# A Nanobody Against the Veg Protein: Reading an Interface One Swap at a Time

Target, the Veg protein from Eubacteriales, numbered sequentially: MIGQNGLASIKANIENHVGEKVTLKSNGGRKKIVVNNGVIEKTYPSIFVVRLDSDTQRTVTYSYSDVLTKSVQIVFGA

Starting nanobody, numbered sequentially along the chain: DVQLQESGGGLVQAGGSLRLSCAASGSIDSMTAVGWWRQAPGKEREFVARITNGGTTKLADSVKGRFTISIDSAENTLALQMNRLKPEDTAVYYCFAARGTTYWGQGTQVTVSS

Backbone model:
């Protein structure tokens, strides 16, 4: 089913935005909030890779399930 | 919100061609990406093709050299030209438009007979 909520919908949406700028906010543990700004570079079956604006030699990997559970919050565009 | 409506599906013999069209209620030019996915019976949906703003295209490896994606800005439509069709291309084809979220069409059936 196309358009179904949940993991498949999140995966398709992120795949449809490869090459786009994103902001990702995640809990780094111990009350630390981690915010990364970058571009979605690649997707894999369970994860996607973001290349950081602050250091283009670095990438950070996020899972689609963490987006589903809102452990990672994603905002597209500027 | 963007509403999308596919047309142009049908039954075609292997080796034949079809052209799918997708009409949009909102400006396609304002979207981050527009394109097509497909879903064959018993399989997960799969990416087929997209155009991003700036005109860059991406096609799935399985359709490269056979399918061409294009936009008609004046008609505000998206098209998928499908050549040298194979039975493996049989699927429901869905148009999409993306800007932060993804909008989907209802799908059009393509059936390729051997």
């Amino acid at each position: 089913m196309i358009g179904q909520n949940g993991l498949a919908s999140i995966k398709a949406n992120i795949e449809n935005h490869v090459g786009e700028k994103v902001t990702l906010k995640s809990n780094g543990g111990r009350k630390k909030i981690v915010v990364n700004n970058g571009v979605i570079e690649k997707t894999y079956p369970s994860i996607f890779v973001v290349r950081l604006d602050s250091d283009t030699q670095r990438t950070v990997t996020y899972s689609y399930s963490d987006v589903l559970t809102k452990s990672v919050q994603i905002v597209f565009g500027a | 919100d963007v509403q999308l409506q596919e047309s142009g599906g049908g039954l075609v013999q292997a080796g034949g061609s079809l052209r799918l069209s997708c009409a949009a209620s909102g400006s396609i030019d304002s979207m981050t990406a527009v394109g097509w996915w497909r879903q064959a019976p018993g399989k997960e949906r799969e990416f087929v093709a997209r155009i991003t703003n700036g005109g860059t295209t991406k096609l799935a490896d399985s359709v490269k050299g056979r399918f061409t994606i294009s936009i008609d800005s004046a008609e505000n439509t998206l098209a998928l030209q499908m050549n040298r069709l194979k039975p493996e291309d049989t699927a429901v084809y869905y148009c999409f438009a993306a800007r932060g979220t993804t909008y989907w069409g209802q799908g059009t059936q393509v059936t390729v007979s051997s």

Every structure and every binding outcome below is a computed estimate, and only experiments could confirm them.

## 1. A98Y

The first mutant carries a single swap in CDR3, A98Y. Its predicted binding is far weaker than that of the starting design, which remains the incumbent. A98 makes only slight contact with the target's helix residues N16 and H17. With tyrosine there, the model no longer settles on a reliable position for the binder, so no new contacts can be read. A likely reason is size: tyrosine is much bulkier than alanine, and the space beside N16 and H17 may not admit it.

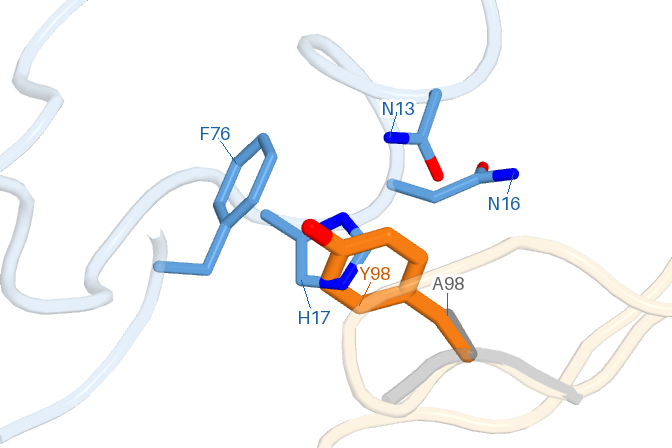
A98Y, with the old side chain in gray, the new one in orange and target residues N13, N16, H17 and F76 in blue, the variant laid onto the earlier design's pose. The close-ups each come from a single predicted structure, whose polar contacts are dashed; the text goes by what most predictions agree on, which may be fewer bonds.

## 2. R50M/A98T

This mutant pairs R50M in CDR2 with A98T in CDR3. The swaps are predicted to weaken binding by a large margin, and the incumbent stands. In the incumbent, R50 lightly touches the target's E15 and V18, while A98 does the same at N16 and H17. Neither new side chain can be placed with confidence. Methionine has no charge to offer the acidic E15, which may contribute, but the two swaps came together and neither can be blamed alone.

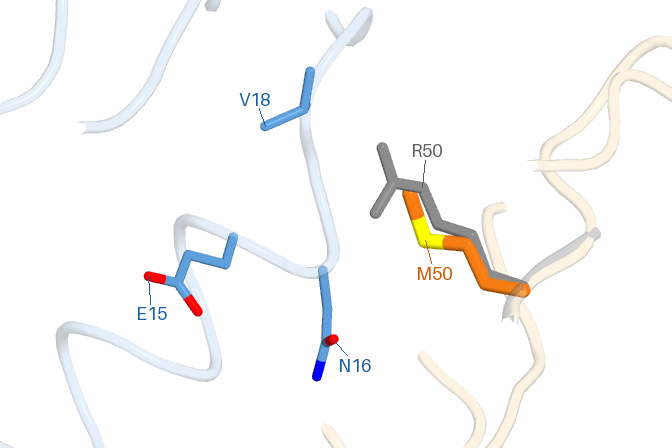
R50M, the variant laid onto the earlier design's pose, with target residues E15, N16 and V18.

## 3. G100V

Here the only swap is G100V, in CDR3. The modelled interaction gets far weaker, so G100 stays. The glycine's backbone hydrogen-bonds to N13 and H17 on the target helix. For the valine mutant, the prediction gives no dependable arrangement in which to look for those bonds. Valine adds bulk but no polar group, so it probably brings nothing to make up for a disturbed backbone.

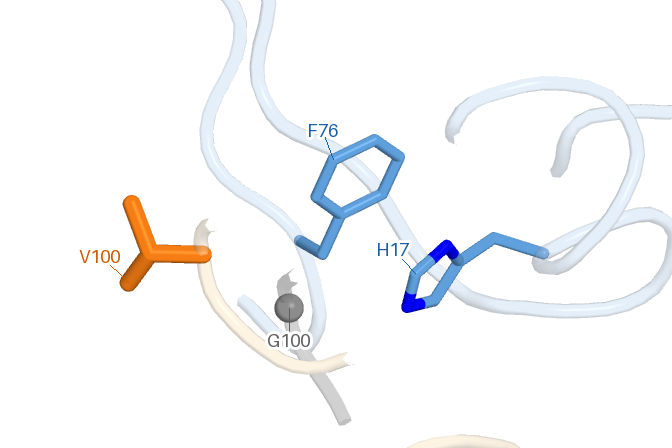
G100V, with target residues H17 and F76.

## 4. A33P/R50K

Two swaps arrive together: A33P in CDR1 and R50K in CDR2. Predicted binding is stronger, and the double mutant becomes the incumbent. A33 merely grazes N16, whereas P33 packs against E20, on a strand of the target. R50 has only light contact with E15 and V18, whereas the side chain of K50 hydrogen-bonds to the backbone of E15. Nearby, N53 also comes to pack on E20, while T32 gives up its packing there. The new lysine bond plausibly helps, since its charged amine suits a polar backbone, but the gain belongs to the pair.

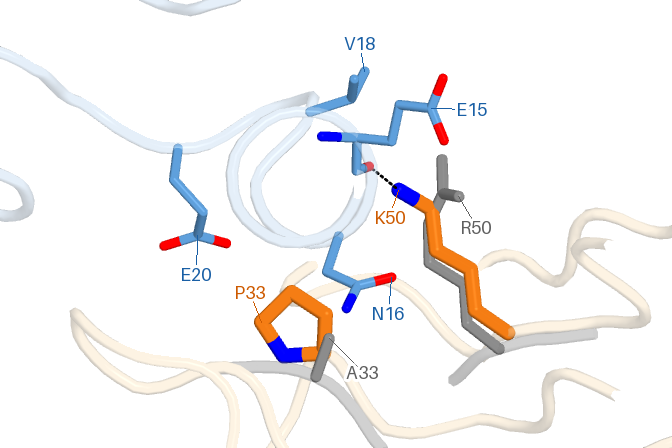
R50K and A33P, with target residues E15, N16, V18 and E20.

## 5. G100W/T102Y

Both swaps in this mutant, G100W and T102Y, fall in CDR3. The pair is predicted to impair binding severely, and the incumbent is kept. G100 contributes backbone hydrogen bonds to N13 and H17. T102 has a backbone hydrogen bond to N13, and its side chain bonds to N13 and N16. None of this can be traced in the mutant, whose placement is uncertain. Two large aromatic rings replace two small residues, so crowding is a reasonable suspicion, though the effects cannot be separated.

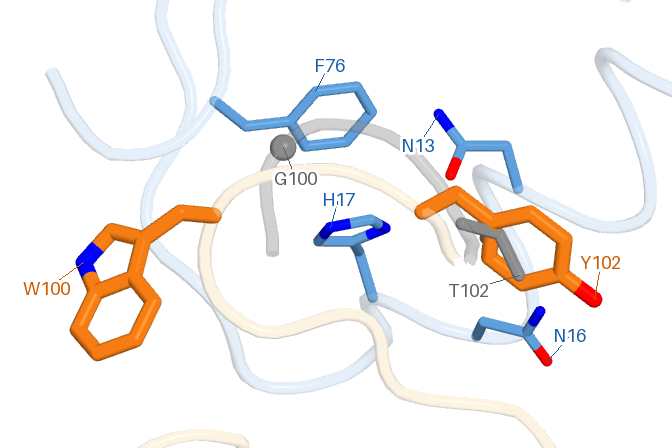
T102Y and G100W, the variant laid onto the earlier design's pose, with target residues N13, N16, H17 and F76.

## 6. P33S/T102A

P33S in CDR1 is combined with T102A in CDR3. Again the predicted binding is far weaker than the incumbent's, and both swaps are dropped. P33 packs on E20, and T102 hydrogen-bonds to N13 and N16. The model offers no trustworthy position for S33 or A102. One loss is plain from the chemistry: alanine has no hydroxyl, so it cannot make threonine's side-chain hydrogen bonds. How much of the damage that explains, and how much comes from P33S, remains open.

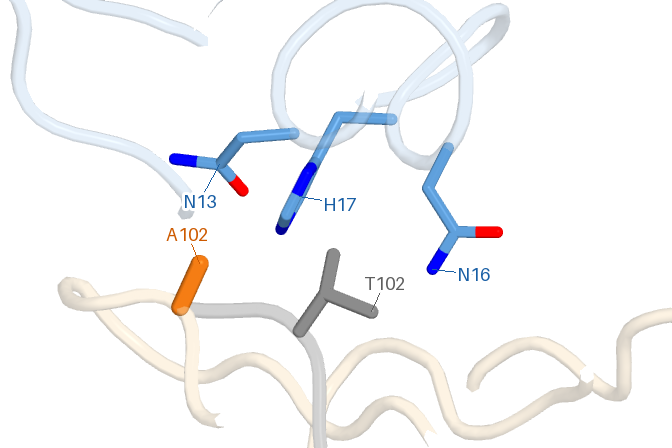
T102A, with target residues N13, N16 and H17.

## 7. P33R/N53Y

P33R in CDR1 joins N53Y in CDR2. The modelled interaction gets much weaker, and the incumbent survives. Both original residues pack on the target's E20. An arginine could in principle attract that acidic residue, yet the model does not settle on where R33 or Y53 would sit. Since both replacements are larger than what they replace, crowding around E20 may outweigh any charge benefit, but this mutant cannot say which swap matters more.

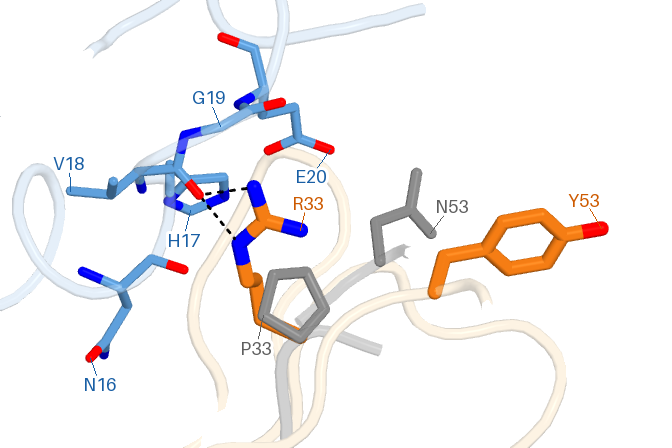
P33R and N53Y, with target residues N16, H17, V18, G19 and E20.

## 8. A98K/G100K

Two lysines enter CDR3 in this mutant, A98K and G100K. They are predicted to weaken binding drastically, so neither is carried forward. In the incumbent, A98 packs on N16 and H17, and the backbone of G100 hydrogen-bonds to N13 and H17. Once more the mutant has no reliable modelled position. Lysine is long and charged, a poor replacement for small residues at a close contact, which may be the problem at one site or both.

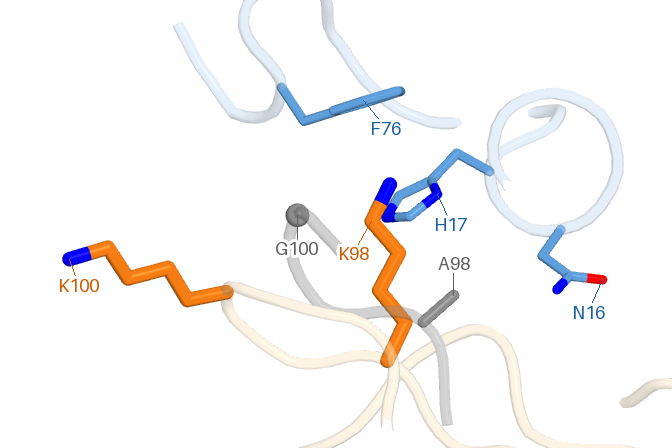
A98K and G100K, the variant laid onto the earlier design's pose, with target residues N16, H17 and F76.

## 9. N53D

N53D, in CDR2, is tested alone. Predicted binding is weaker, though this is a plainer setback than a collapse, and N53 stays. The incumbent's asparagine packs on E20. In the mutant, the backbone of D53 hydrogen-bonds to E20, but its acidic side chain lies near a residue of the same charge. That repulsion is the likeliest cost. Elsewhere P33 gains packing on H17 and T102 on N13, while A98 loses its packing on N16 and H17, and G100 its backbone bond to H17.

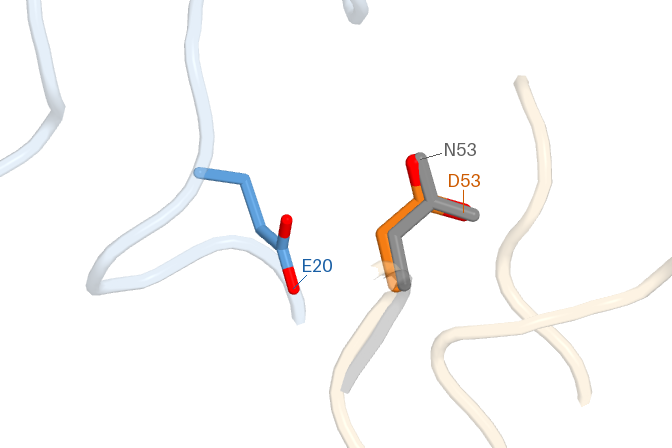
N53D, the old binder laid onto the new pose, with target residue E20.

## 10. P33K/A98Y

This mutant joins P33K in CDR1 to A98Y in CDR3. It is predicted to bind far more weakly than the incumbent, which is unchanged. P33 packs on E20, and A98 on N16 and H17; neither replacement has a dependable placement. A98Y was also tested by itself on the starting design, with an equally poor predicted result, so the bulky tyrosine may well be enough to spoil this mutant. The effect of K33 is left unresolved.

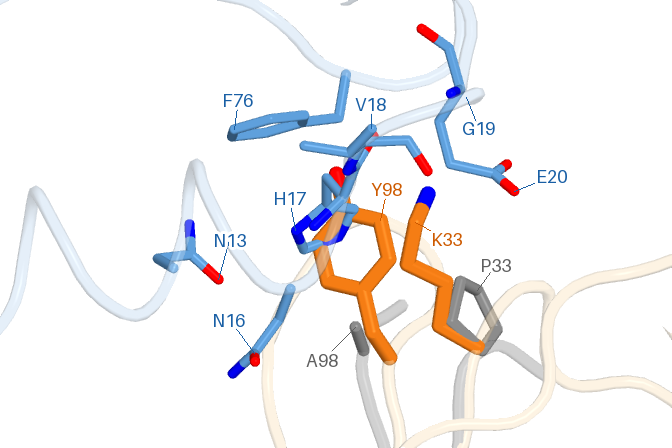
P33K and A98Y, the variant laid onto the earlier design's pose, with target residues N13, N16, H17, V18, G19, E20 and F76.

## 11. D29S/N53R

D29S in CDR1 accompanies N53R in CDR2. Predicted binding is stronger, and both swaps enter the incumbent. Residue 29 has no steady contact with the target before or after. At 53, asparagine packs on E20; arginine keeps that packing and adds a salt bridge to the same residue. Opposite charges attract, which probably favors R53, just as like charge counted against D53. Y94 and W104 also gain packing on the target's I2. The contacts give D29S no clear role, but it was not tested alone.

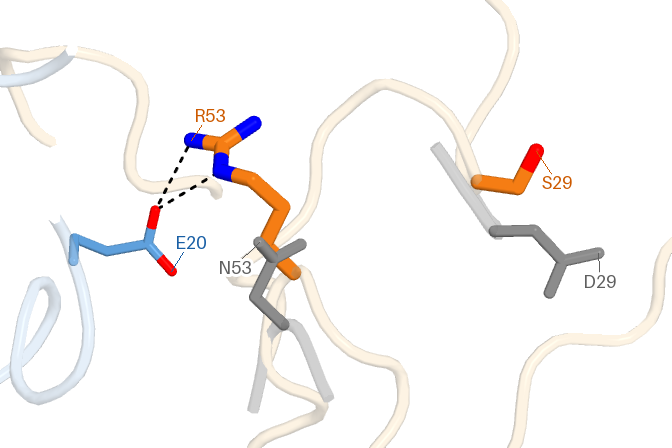
N53R and D29S, with target residue E20.

## 12. K50L/A98V

K50L in CDR2 and A98V in CDR3 are made together. The modelled interaction becomes far weaker, and the incumbent holds. The side chain of K50 now hydrogen-bonds to the backbone of N16 and V18, while A98 packs on N16 and H17. No confident arrangement emerges for the mutant. Leucine cannot form hydrogen bonds through its side chain, so K50's contribution is necessarily lost. V98 may add trouble of its own.

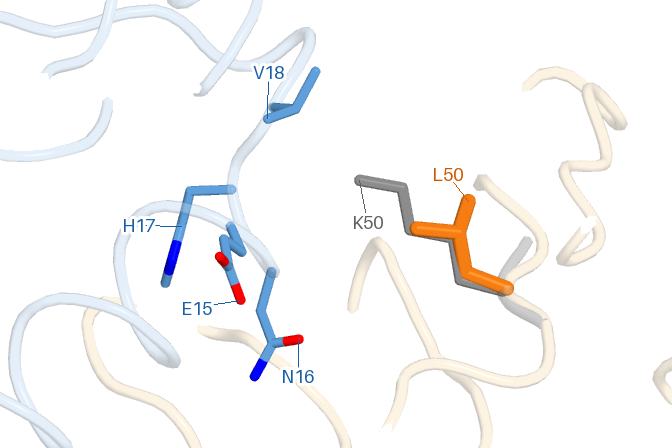
K50L, the variant laid onto the earlier design's pose, with target residues E15, N16, H17 and V18.

## 13. K50P/A98G

The same two positions change again, this time as K50P and A98G. The pair is predicted to impair binding heavily, and the incumbent keeps K50 and A98. Proline, like leucine, has no side-chain group to replace lysine's hydrogen bonds to the backbone of N16 and V18. Glycine removes the small methyl group with which A98 packs on N16 and H17. Either loss could matter, and the uncertain placement of the mutant does not help to divide them.

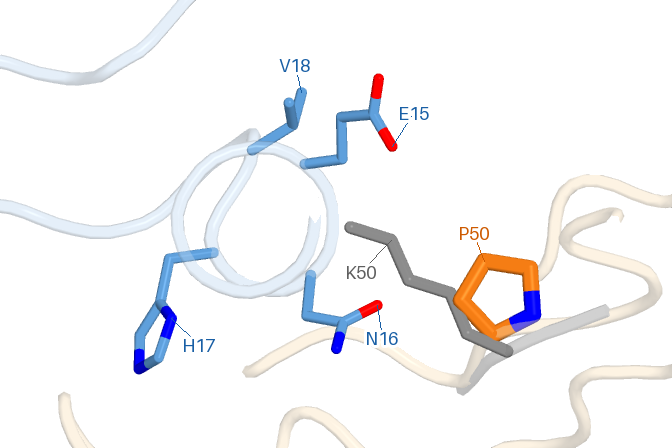
K50P, the variant laid onto the earlier design's pose, with target residues E15, N16, H17 and V18.

## 14. G100Q

G100Q is a single swap in CDR3. It is predicted to strengthen binding, and Q100 joins the incumbent. G100 uses its backbone to bond to N13 and H17. Q100 keeps the bond to N13 and loses the one to H17, but its side chain packs on F76, in a target strand, and hydrogen-bonds to that residue's backbone. A long, uncharged, polar side chain appears to suit this spot. Other contacts shift too: P33 gains packing on H17, R45 forms a salt bridge with E15, and R53 trades its packing and salt bridge at E20 for a backbone hydrogen bond. A98 no longer packs on N16.

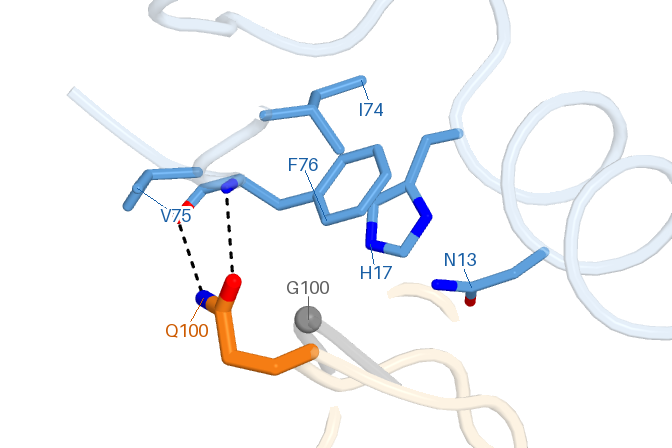
G100Q, with target residues N13, H17, I74, V75 and F76.

## 15. A98T/T102Y

A98T and T102Y are both in CDR3. Predicted binding is far weaker, so the incumbent remains as it was. There, the backbone of A98 hydrogen-bonds to H17, and T102 packs on N13 while bonding to N13 and N16. The mutant cannot be positioned reliably. Tyrosine is much larger than threonine, so it may not fit against N13, but A98T could share the blame.

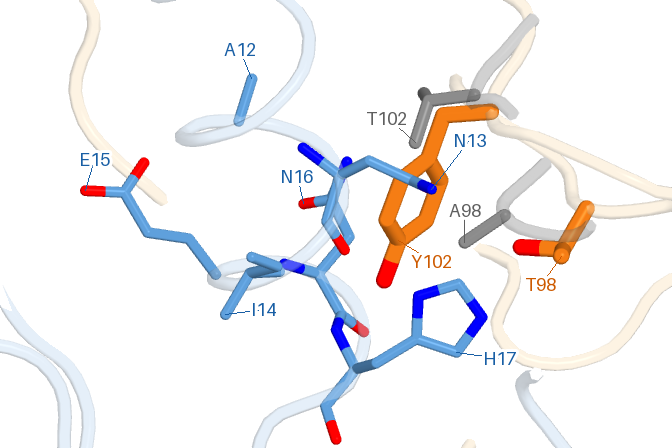
T102Y and A98T, the variant laid onto the earlier design's pose, with target residues A12, N13, I14, E15, N16 and H17.

## 16. P33A

P33A, in CDR1, stands alone. The swap is predicted to weaken binding, and P33 is retained. Proline packs on H17 and E20; alanine only brushes N16. The smaller side chain offers less surface, which likely explains part of the loss. T32 partly compensates by packing on H17 and E20, and T52 packs on E20, but R53 loses its backbone hydrogen bond to E20 and A98 its own to H17.

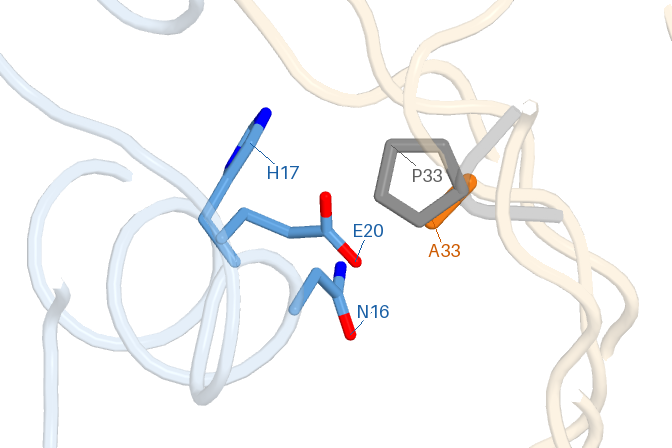
P33A, with target residues N16, H17 and E20.

## The Final Design

The best design overall is the incumbent from mutant 14, carrying D29S, A33P, R50K, N53R and G100Q. Its predicted binding is far stronger than the starting nanobody's.

Final nanobody: DVQLQESGGGLVQAGGSLRLSCAASGSISSMTPVGWWRQAPGKEREFVAKITRGGTTKLADSVKGRFTISIDSAENTLALQMNRLKPEDTAVYYCFAARQTTYWGQGTQVTVSS

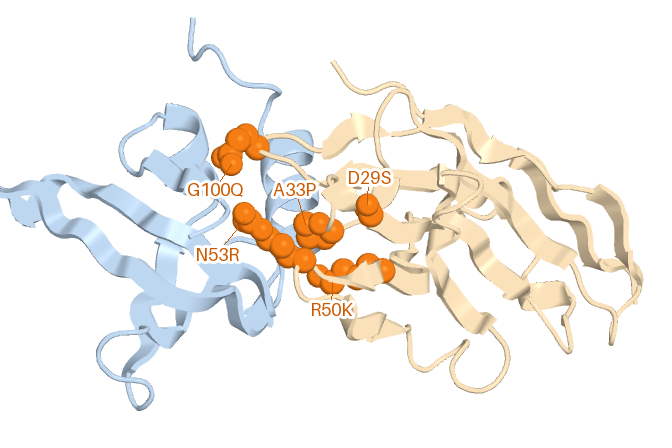
The whole final complex, with the target in pale blue, the binder in pale orange and the side chains that differ from the start as orange spheres.

## What This Target Wants from a Binder

The predictions favor a binder that keeps CDR3 close to the target helix around N13, N16 and H17. Position 98 should stay a small alanine: every replacement fares far worse, although only tyrosine was tested alone. Position 102 favors threonine, whose side chain bonds to N13 and N16; alanine and tyrosine both fail there, but always alongside another swap.

Position 100 favors glutamine, which reaches F76. Valine alone does badly, as do tryptophan and lysine in pairs, so length or polarity alone does not seem to be enough.

In CDR2, position 50 favors lysine, bonding to the target's backbone near N16 and V18. Methionine, leucine and proline lack that ability, though each was paired with a change at 98. Position 53 lies by the acidic E20, so avoid aspartate; arginine is favored, with the caveat that it arrived with D29S and that its salt bridge later gives way to a backbone bond.

In CDR1, position 33 favors proline packed on H17 and E20. Alanine is weaker by itself, while serine, arginine and lysine fail only in combinations.

W37, R45 and F96 also touch the helix in the final model, but they were never varied, so their importance remains untested.